User: The target is a DUF3892 domain-containing protein from Algoriphagus.

Target sequence: MKRLRILCAKKISEGPLVGSITHVGGVNGTGDKWTISTKEAIEGINSRTWEFYITENREELQVIVCTSTDSESILSAKGHGYLHNLLEDLPECP

Starting minibinder: SRVYESDEEKRRFLRKVVKEMVEKFKEGREIREILEEYSDHNLSPKDIRHEIRMFRRSLYLKGGSKELLEAAMKMRKEFERVYFQ

In silico complex, binder last:
């Protein structure tokens, strides 16, 4: 299982789904940039192929798959005491 | 200020609150007046913004009320202007 740090996200910029994360990205251990869709990331987590994390104030926070009440799965990283998704605060991927 | 016994309780309440807010906004009420009604419920602007996004997403994906979806989209813009500009 490969553990990857997410550094950025791509988000829908307009319309009824504005702010929704479509891709996540980062840099691997050899310095190569990577970007994958949210669907690919969810599949990787569920198949135990990948783990993802973000860093918030020197703390590693695990990225998990959350299923909405409407059966749509999303990627989520929640800080201590927060309900919102910290992935939404990441900068845009180049 | 409201105290919640769990994150699950807080999220359930926040979902209810966001639905109520959108309905009040659709009826023509101002966003600041609506937000003041919930000011003592210990709900952060970022948590509210997230739940507005989830509410809009659910309406869009389920094919819910177009009228309610439009209100939620307009309310999101006003909420962003007030708290995140």
């Amino acid at each position: 299982m490969k553990r990857l740090r997410i550094l950025c996200a791509k988000k829908i910029s307009e319309g009824p789904l504005v702010g929704s994360i479509t891709h996540v990205g980062g840099v691997n251990g050899t310095g190569d940039k990577w970007t994958i869709s949210t669907k690919e990331a969810i599949e990787g987590i569920n198949s135990r192929t990948w783990e993802f994390y973000i860093t918030e104030n020197r703390e590693e926070l695990q990225v998990i798959v959350c299923t909405s009440t409407d059966s749509e799965s999303i990627l989520s990283a929640k800080g201590h005491g927060y309900l919102h998704n910290l992935l939404e605060d990441l900068p845009e991927c180049p | 200020s409201r105290v919640y016994e769990s994150d699950e309780e807080k999220r359930r309440f926040l979902r209810k609150v966001v639905k109520e807010m959108v309905e009040k906004f659709k009826e023509g009420r101002e966003i600041r007046e609506i937000l003041e009604e919930y000011s003592d419920h210990n709900l952060s602007p970022k948590d509210i913004r997230h739940e507005i996004r989830m509410f809009r997403r659910s309406l869009y994906l389920k094919g819910g009320s177009k009228e309610l979806l439009e209100a939620a989209m307009k309310m999101r813009k006003e909420f962003e202007r007030v708290y995140f500009q």

Expert: All structures and outcomes discussed here are computed by a structural model, so they are plausible predictions that no measurement has verified.

User: What does p.Glu27Lys do to the binder?

Expert: It brings a predicted gain, and this variant becomes the template, the design that further mutations build on. The starting design has no reliable placement on the target, and Lys27, in helix 1, makes no consistent contact with it, so the contacts don't explain the benefit of this charge reversal.

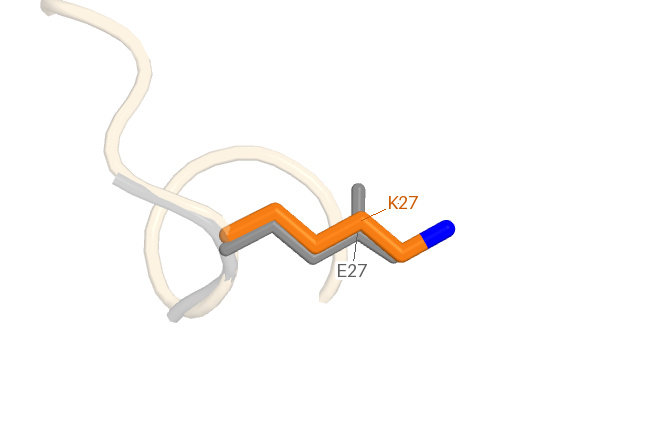
The binder mutation p.Glu27Lys, with the old side chain gray and the new one orange; target residues, blue in close-ups, are too distant to appear. Only one of the repeated predictions is pictured each time, with dashes for its possible hydrogen bonds; the discussion ignores those that don't recur across predictions.

User: What about p.Ser58Asn with p.Lys62Arg?

Expert: Predicted affinity is lower, so the template stays. In helix 3, binder residue 58 only grazes the target around Asp70, whether it is serine or asparagine. Lys62 rests against target Asp70, whereas Arg62 hardly reaches it. That looser fit may outweigh a new contact between binder Met73 and target Gly15, but neither mutation can be blamed alone.

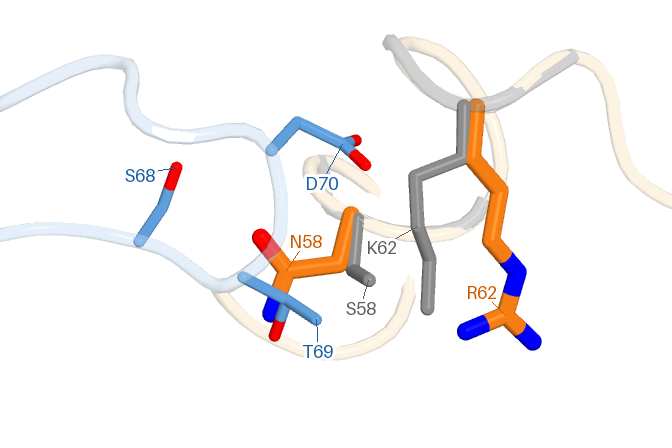
The mutations p.Ser58Asn and p.Lys62Arg beside target Ser68, Thr69 and Asp70.

User: How does p.Lys46His fare?

Expert: This variant is a poorer predicted binder and is set aside. Binder Lys46, in helix 3, lies against target His84 and forms a salt bridge with target Asp89. Histidine keeps the packing but loses the bridge, probably because it is shorter and mostly uncharged.

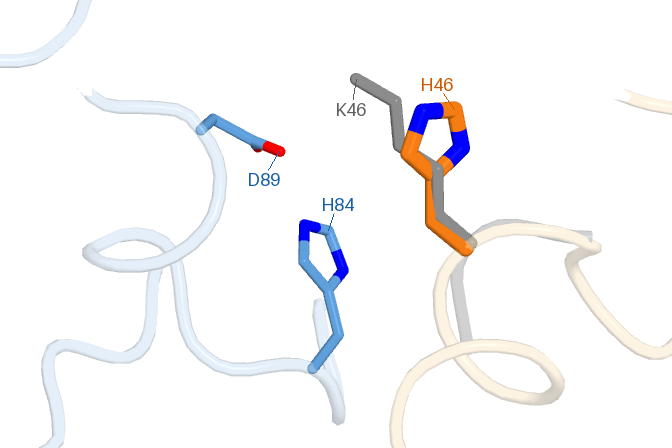
The mutation p.Lys46His with target His84 and Asp89.

User: And p.His50Asn?

Expert: It is expected to hurt and is not kept. Binder His50, a turn further along helix 3, sits against target His84 and Glu88 and hydrogen-bonds to the latter. With asparagine, the binder cannot be placed confidently. The smaller amide may be unable to supply both the ring's packing and its hydrogen bond.

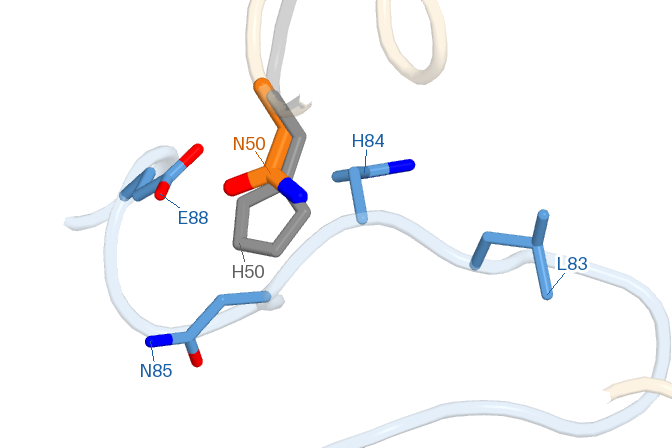
The mutation p.His50Asn near target Leu83, His84, Asn85 and Glu88.

User: What happens with p.Arg53Leu and p.Arg57Asp together?

Expert: Predicted binding is weaker, and both are dropped. In the template's helix 3, Arg53 contacts target Gly19 and forms a salt bridge with Glu88, while Arg57 contacts target Leu17 and pairs with Glu72. The variant has no dependable bound arrangement. Removing positive charges and adding a negative one plausibly suits this acidic surface badly, though the two effects can't be separated.

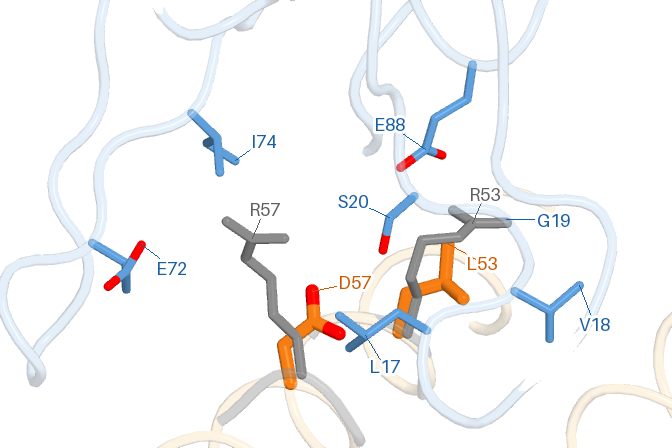
The mutations p.Arg53Leu and p.Arg57Asp among target residues including Leu17, Gly19, Glu72 and Glu88.

User: What does p.Arg49Ala do?

Expert: It causes a large predicted loss, so arginine stays. Binder Arg49, in helix 3, forms a salt bridge with target Asp89. Alanine cannot, and the binder's placement becomes uncertain. This again suggests that positive charge near Asp89 matters.

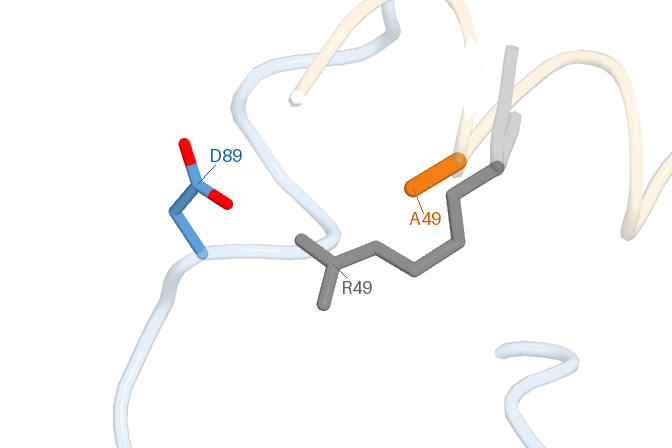
The mutation p.Arg49Ala with target Asp89.

User: How about p.Lys46Thr?

Expert: Predicted affinity is much lower, and the template keeps Lys46. No convincing complex emerges for this variant. Short, neutral threonine probably gives up the salt bridge to target Asp89 and also the packing on target His84 that histidine preserved. Its branched side chain is also less suited to a helix.

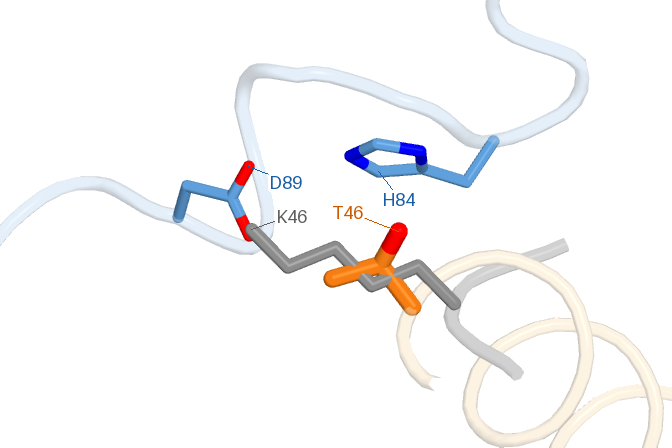
The mutation p.Lys46Thr beside target His84 and Asp89.

User: What comes of p.Ser58Glu?

Expert: Predicted binding is about the same, so the template stands. Binder Ser58 brushes target Thr69 and Asp70, and glutamate brushes only Thr69, which suggests a peripheral position. Binder Met73 again picks up target Gly15, with no evident net benefit.

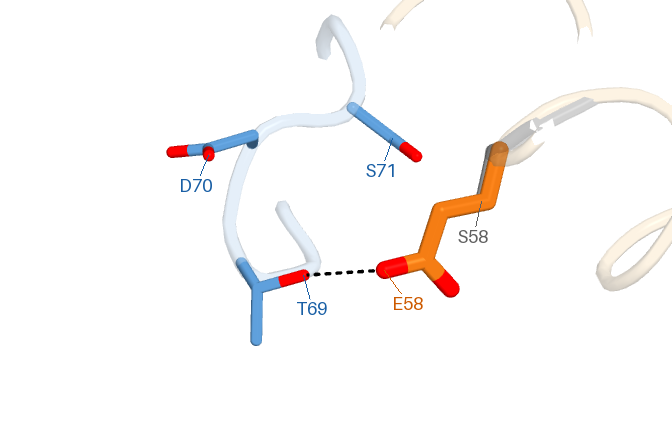
The mutation p.Ser58Glu near target Thr69, Asp70 and Ser71.

User: And p.Asp47Ile combined with p.Arg57Tyr?

Expert: The result is a far poorer predicted binder, which is discarded. Binder Asp47, in helix 3, nestles against target Leu83 and hydrogen-bonds to the backbone of Leu83 and His84, as well as to the His84 side chain. Isoleucine's side chain cannot make those bonds, and tyrosine cannot replace the salt bridge from binder Arg57 to target Glu72. Either could be responsible, and the variant's placement is too uncertain to say more.

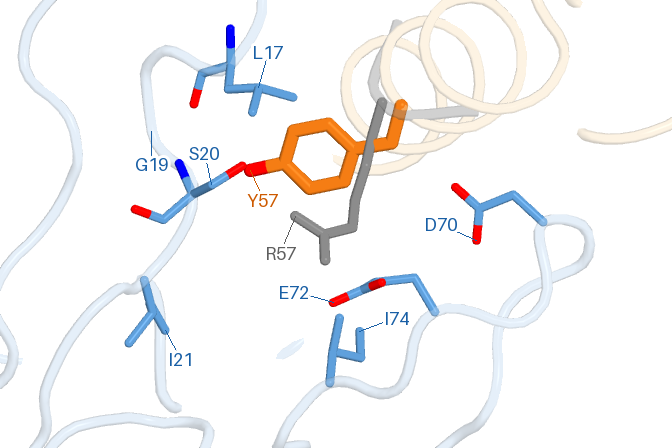
The mutation p.Arg57Tyr, with the variant laid onto the template's pose, among target residues including Leu17, Ser20, Glu72 and Ile74.

User: What about p.Lys10Arg with p.Arg56Met?

Expert: The pair gives a large predicted gain, and this variant becomes the template. In helix 1, Arg10 keeps lysine's contact with target Leu83 and adds a hydrogen bond to the backbone of target Gly81. In helix 3, Arg56 hydrogen-bonds to the backbone of target Pro16 and Val18, whereas Met56 packs against Pro16.

Nearby, binder Arg53 leaves target Glu88, giving up that salt bridge, and settles on Val18, while binder Met73 meets target Gly15. A flexible nonpolar side chain may suit this largely hydrophobic target loop, although this variant alone can't apportion the credit.

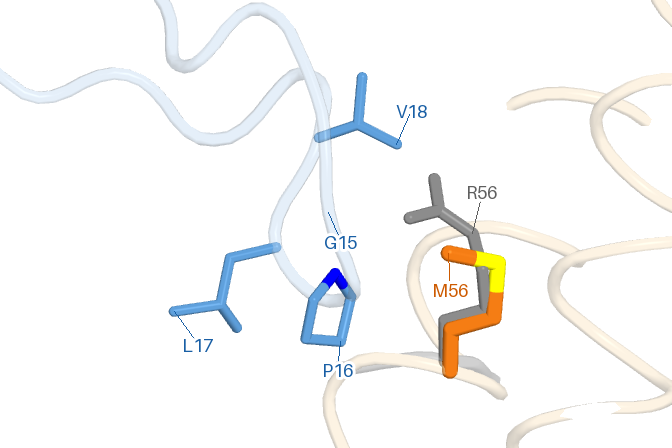
The mutation p.Arg56Met with target Gly15, Pro16, Leu17 and Val18.

User: How does p.Leu43Phe fare?

Expert: Predicted affinity is higher, and the mutation joins the template. Leu43, in the binder loop before helix 3, has no lasting contact with the target, but the larger phenylalanine reaches target Leu83. Binder His50 also gains packing against target Glu88. The added packing seems to outweigh losing the salt bridge from binder Asp7 to target Lys78 and the hydrogen bond from binder Arg10 to target Gly81.

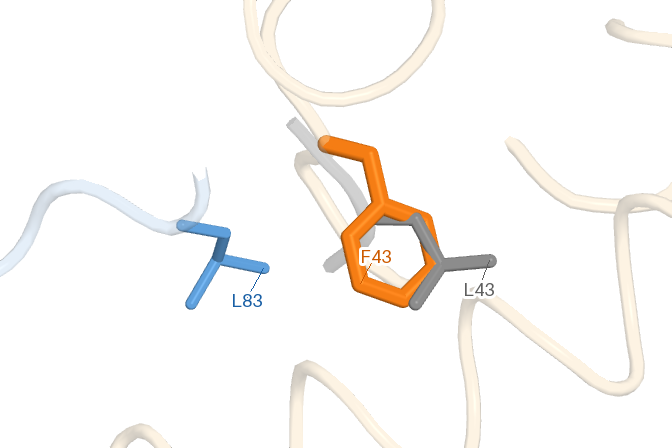
The mutation p.Leu43Phe beside target Leu83.

User: What do p.Asp7Ala and p.Lys62His do together?

Expert: They are expected to hurt badly, and neither is kept. Binder Asp7, in helix 1, hydrogen-bonds to the backbone of target Gly81 and leans on Leu83, while alanine only skims Leu83. Binder His62 still contacts target Asp70, but a hydrogen bond to its backbone replaces lysine's salt bridge. Both sites lose a polar interaction, so either may contribute.

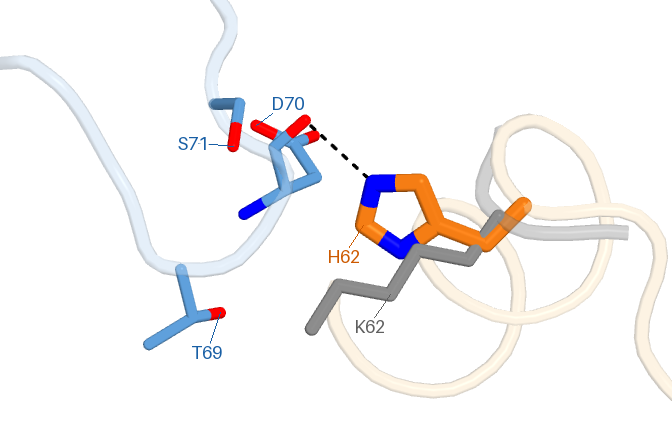
The mutation p.Lys62His near target Thr69, Asp70 and Ser71.

User: And p.Asp47Tyr?

Expert: Predicted binding is much weaker, so the binder keeps Asp47. Tyrosine still lies against target Leu83, but the hydrogen bonds to the Leu83 and His84 backbone and to the His84 side chain disappear. A compact carboxylate appears to fit this loop in a way that a bulky ring cannot.

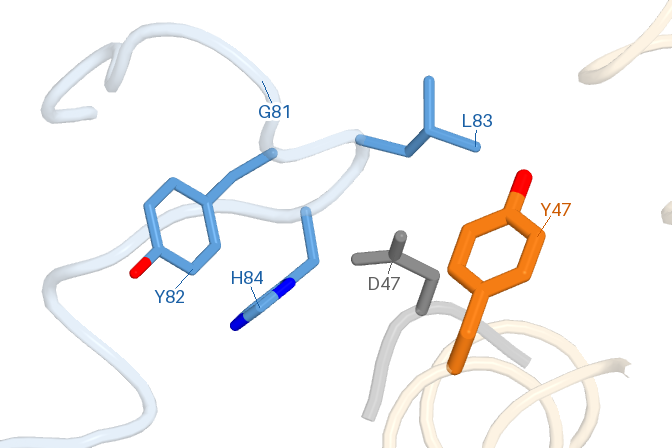
The mutation p.Asp47Tyr with target Gly81, Tyr82, Leu83 and His84.

User: What happens with p.Arg11Thr?

Expert: Predicted affinity hardly moves, and the template stays. Binder Arg11, in helix 1, contacts target Leu83 and hydrogen-bonds to the backbone of Tyr82 and Leu83, but sits near the similarly charged target Lys78. Threonine just grazes Leu83, and binder Arg10 regains its bond to target Gly81. That bond and the relief of repulsion may offset the lost contacts.

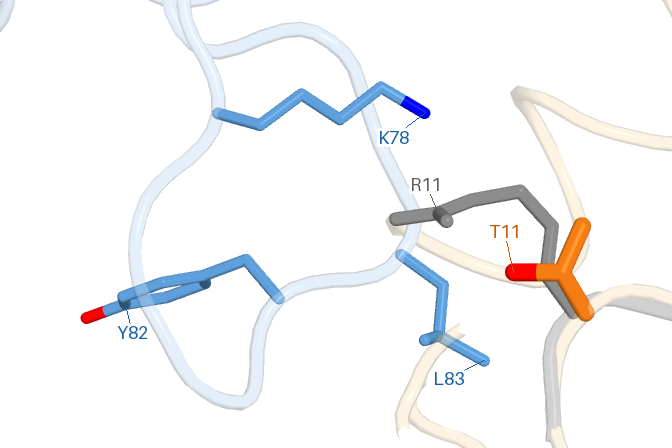
The mutation p.Arg11Thr beside target Lys78, Tyr82 and Leu83.

User: How about p.Arg53Pro?

Expert: This is a predicted loss and is not carried forward. Binder Arg53 covers target Val18 and Gly19, while proline reaches only Val18. Further away, binder Lys46 loses its packing on target His84, and binder Asp47 loses its bonds to the target backbone. Proline probably distorts helix 3, spreading the damage beyond its own site.

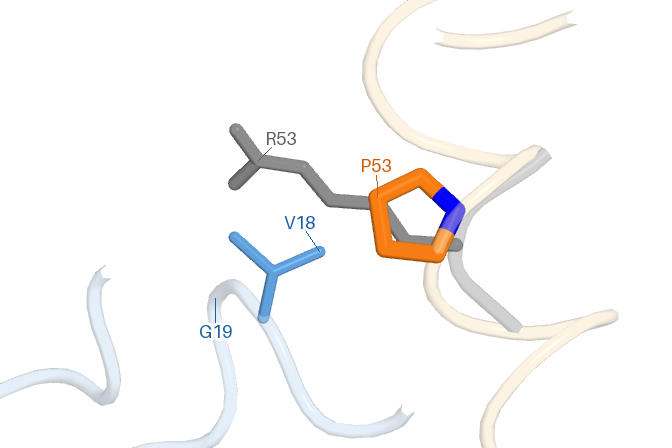
The mutation p.Arg53Pro with target Val18 and Gly19.

User: What does p.Arg11Glu do?

Expert: It leaves predicted binding essentially unchanged, so Arg11 remains. Glutamate turns the repulsion with target Lys78 into a salt bridge but gives up arginine's contacts with target Tyr82 and Leu83. Binder Arg10 bonds to target Gly81 and binder Met54 meets target Ile74, while binder His50 loses its packing on target Glu88. These exchanges appear to cancel.

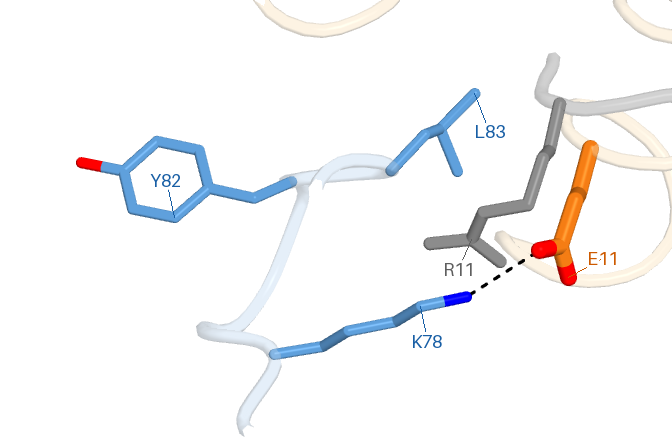
The mutation p.Arg11Glu near target Lys78, Tyr82 and Leu83.

User: And p.Lys62Asn?

Expert: The variant is a comparable predicted binder and doesn't replace the template. Asparagine stays against target Asp70 without the salt bridge, so that bridge looks dispensable. This hints that p.Asp7Ala drives the loss seen when it is paired with p.Lys62His, although histidine could carry its own penalty.

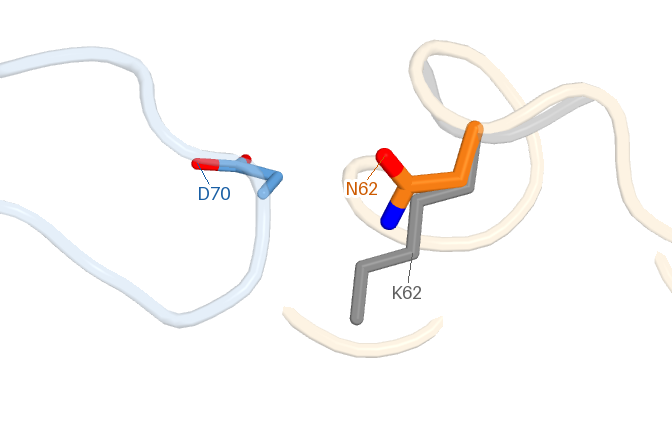
The mutation p.Lys62Asn beside target Asp70.

User: What comes of p.Arg10Lys?

Expert: Predicted affinity is about level, and the template keeps Arg10. Both side chains rest on target Leu83. This reversion points to p.Arg56Met as the likelier source of the earlier joint gain, with the caveat that the template now includes Phe43 and already lacks the bond from Arg10 to target Gly81.

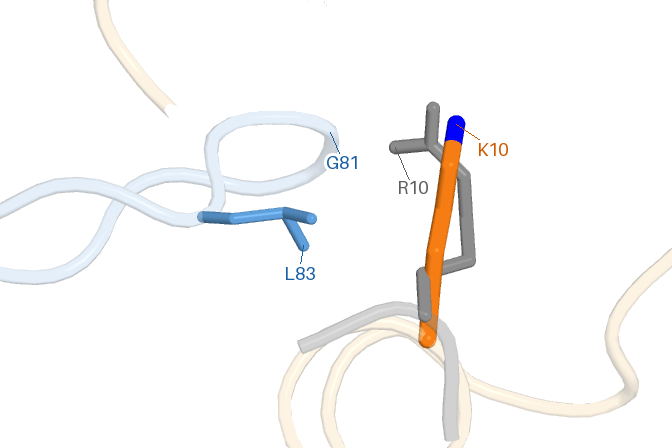
The mutation p.Arg10Lys with target Gly81 and Leu83.

User: Which design is best overall?

Expert: The template carrying p.Lys10Arg, p.Glu27Lys, p.Leu43Phe and p.Arg56Met. It is a far better predicted binder than the starting design, and its interface is modelled with confidence.

Final sequence: SRVYESDEERRRFLRKVVKEMVEKFKKGREIREILEEYSDHNFSPKDIRHEIRMFMRSLYLKGGSKELLEAAMKMRKEFERVYFQ

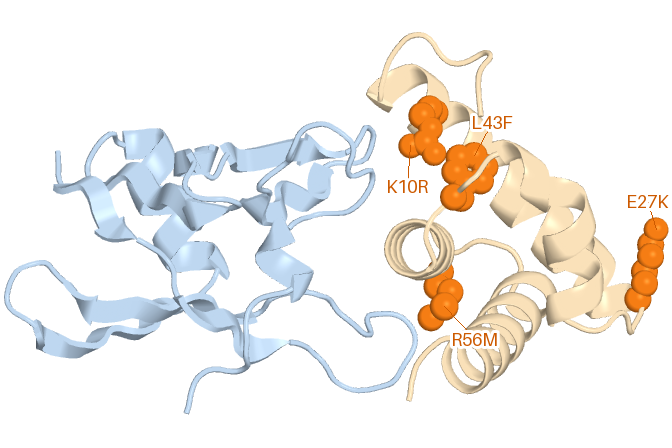
The whole final complex, with the target pale blue, the binder pale orange and the side chains that differ from the start as orange spheres.

User: What does this target want from a binder?

Expert: The predictions favor an unbroken helix 3 with precise polar contacts at its beginning. These include aspartate at binder position 47 for the backbone of target Leu83 and His84, histidine at 50 for target His84 and Glu88, and a long, positive side chain at 46 for target Asp89. Binder Arg49 also looks worth keeping, although its salt bridge is not among the final contacts.

Around those contacts, the predictions favor nonpolar packing: an aromatic ring at binder position 43 against target Leu83 and, probably, methionine at 56 against target Pro16. Binder Arg53, Arg57, Tyr60 and Leu61, with Leu69, Met73 and Arg76 from helix 4, also cover the target loop from Gly15 to Ser20. In helix 1, Asp7 probably helps by bonding to target Gly81, and Glu8 pairs with target Lys78.

There is some freedom at binder positions 10, 11, 58 and 62, and the benefit of Lys27 remains unexplained. The predictions disfavor proline within helix 3, bulky replacements for Asp47, and removing the positive charges that face target Asp89.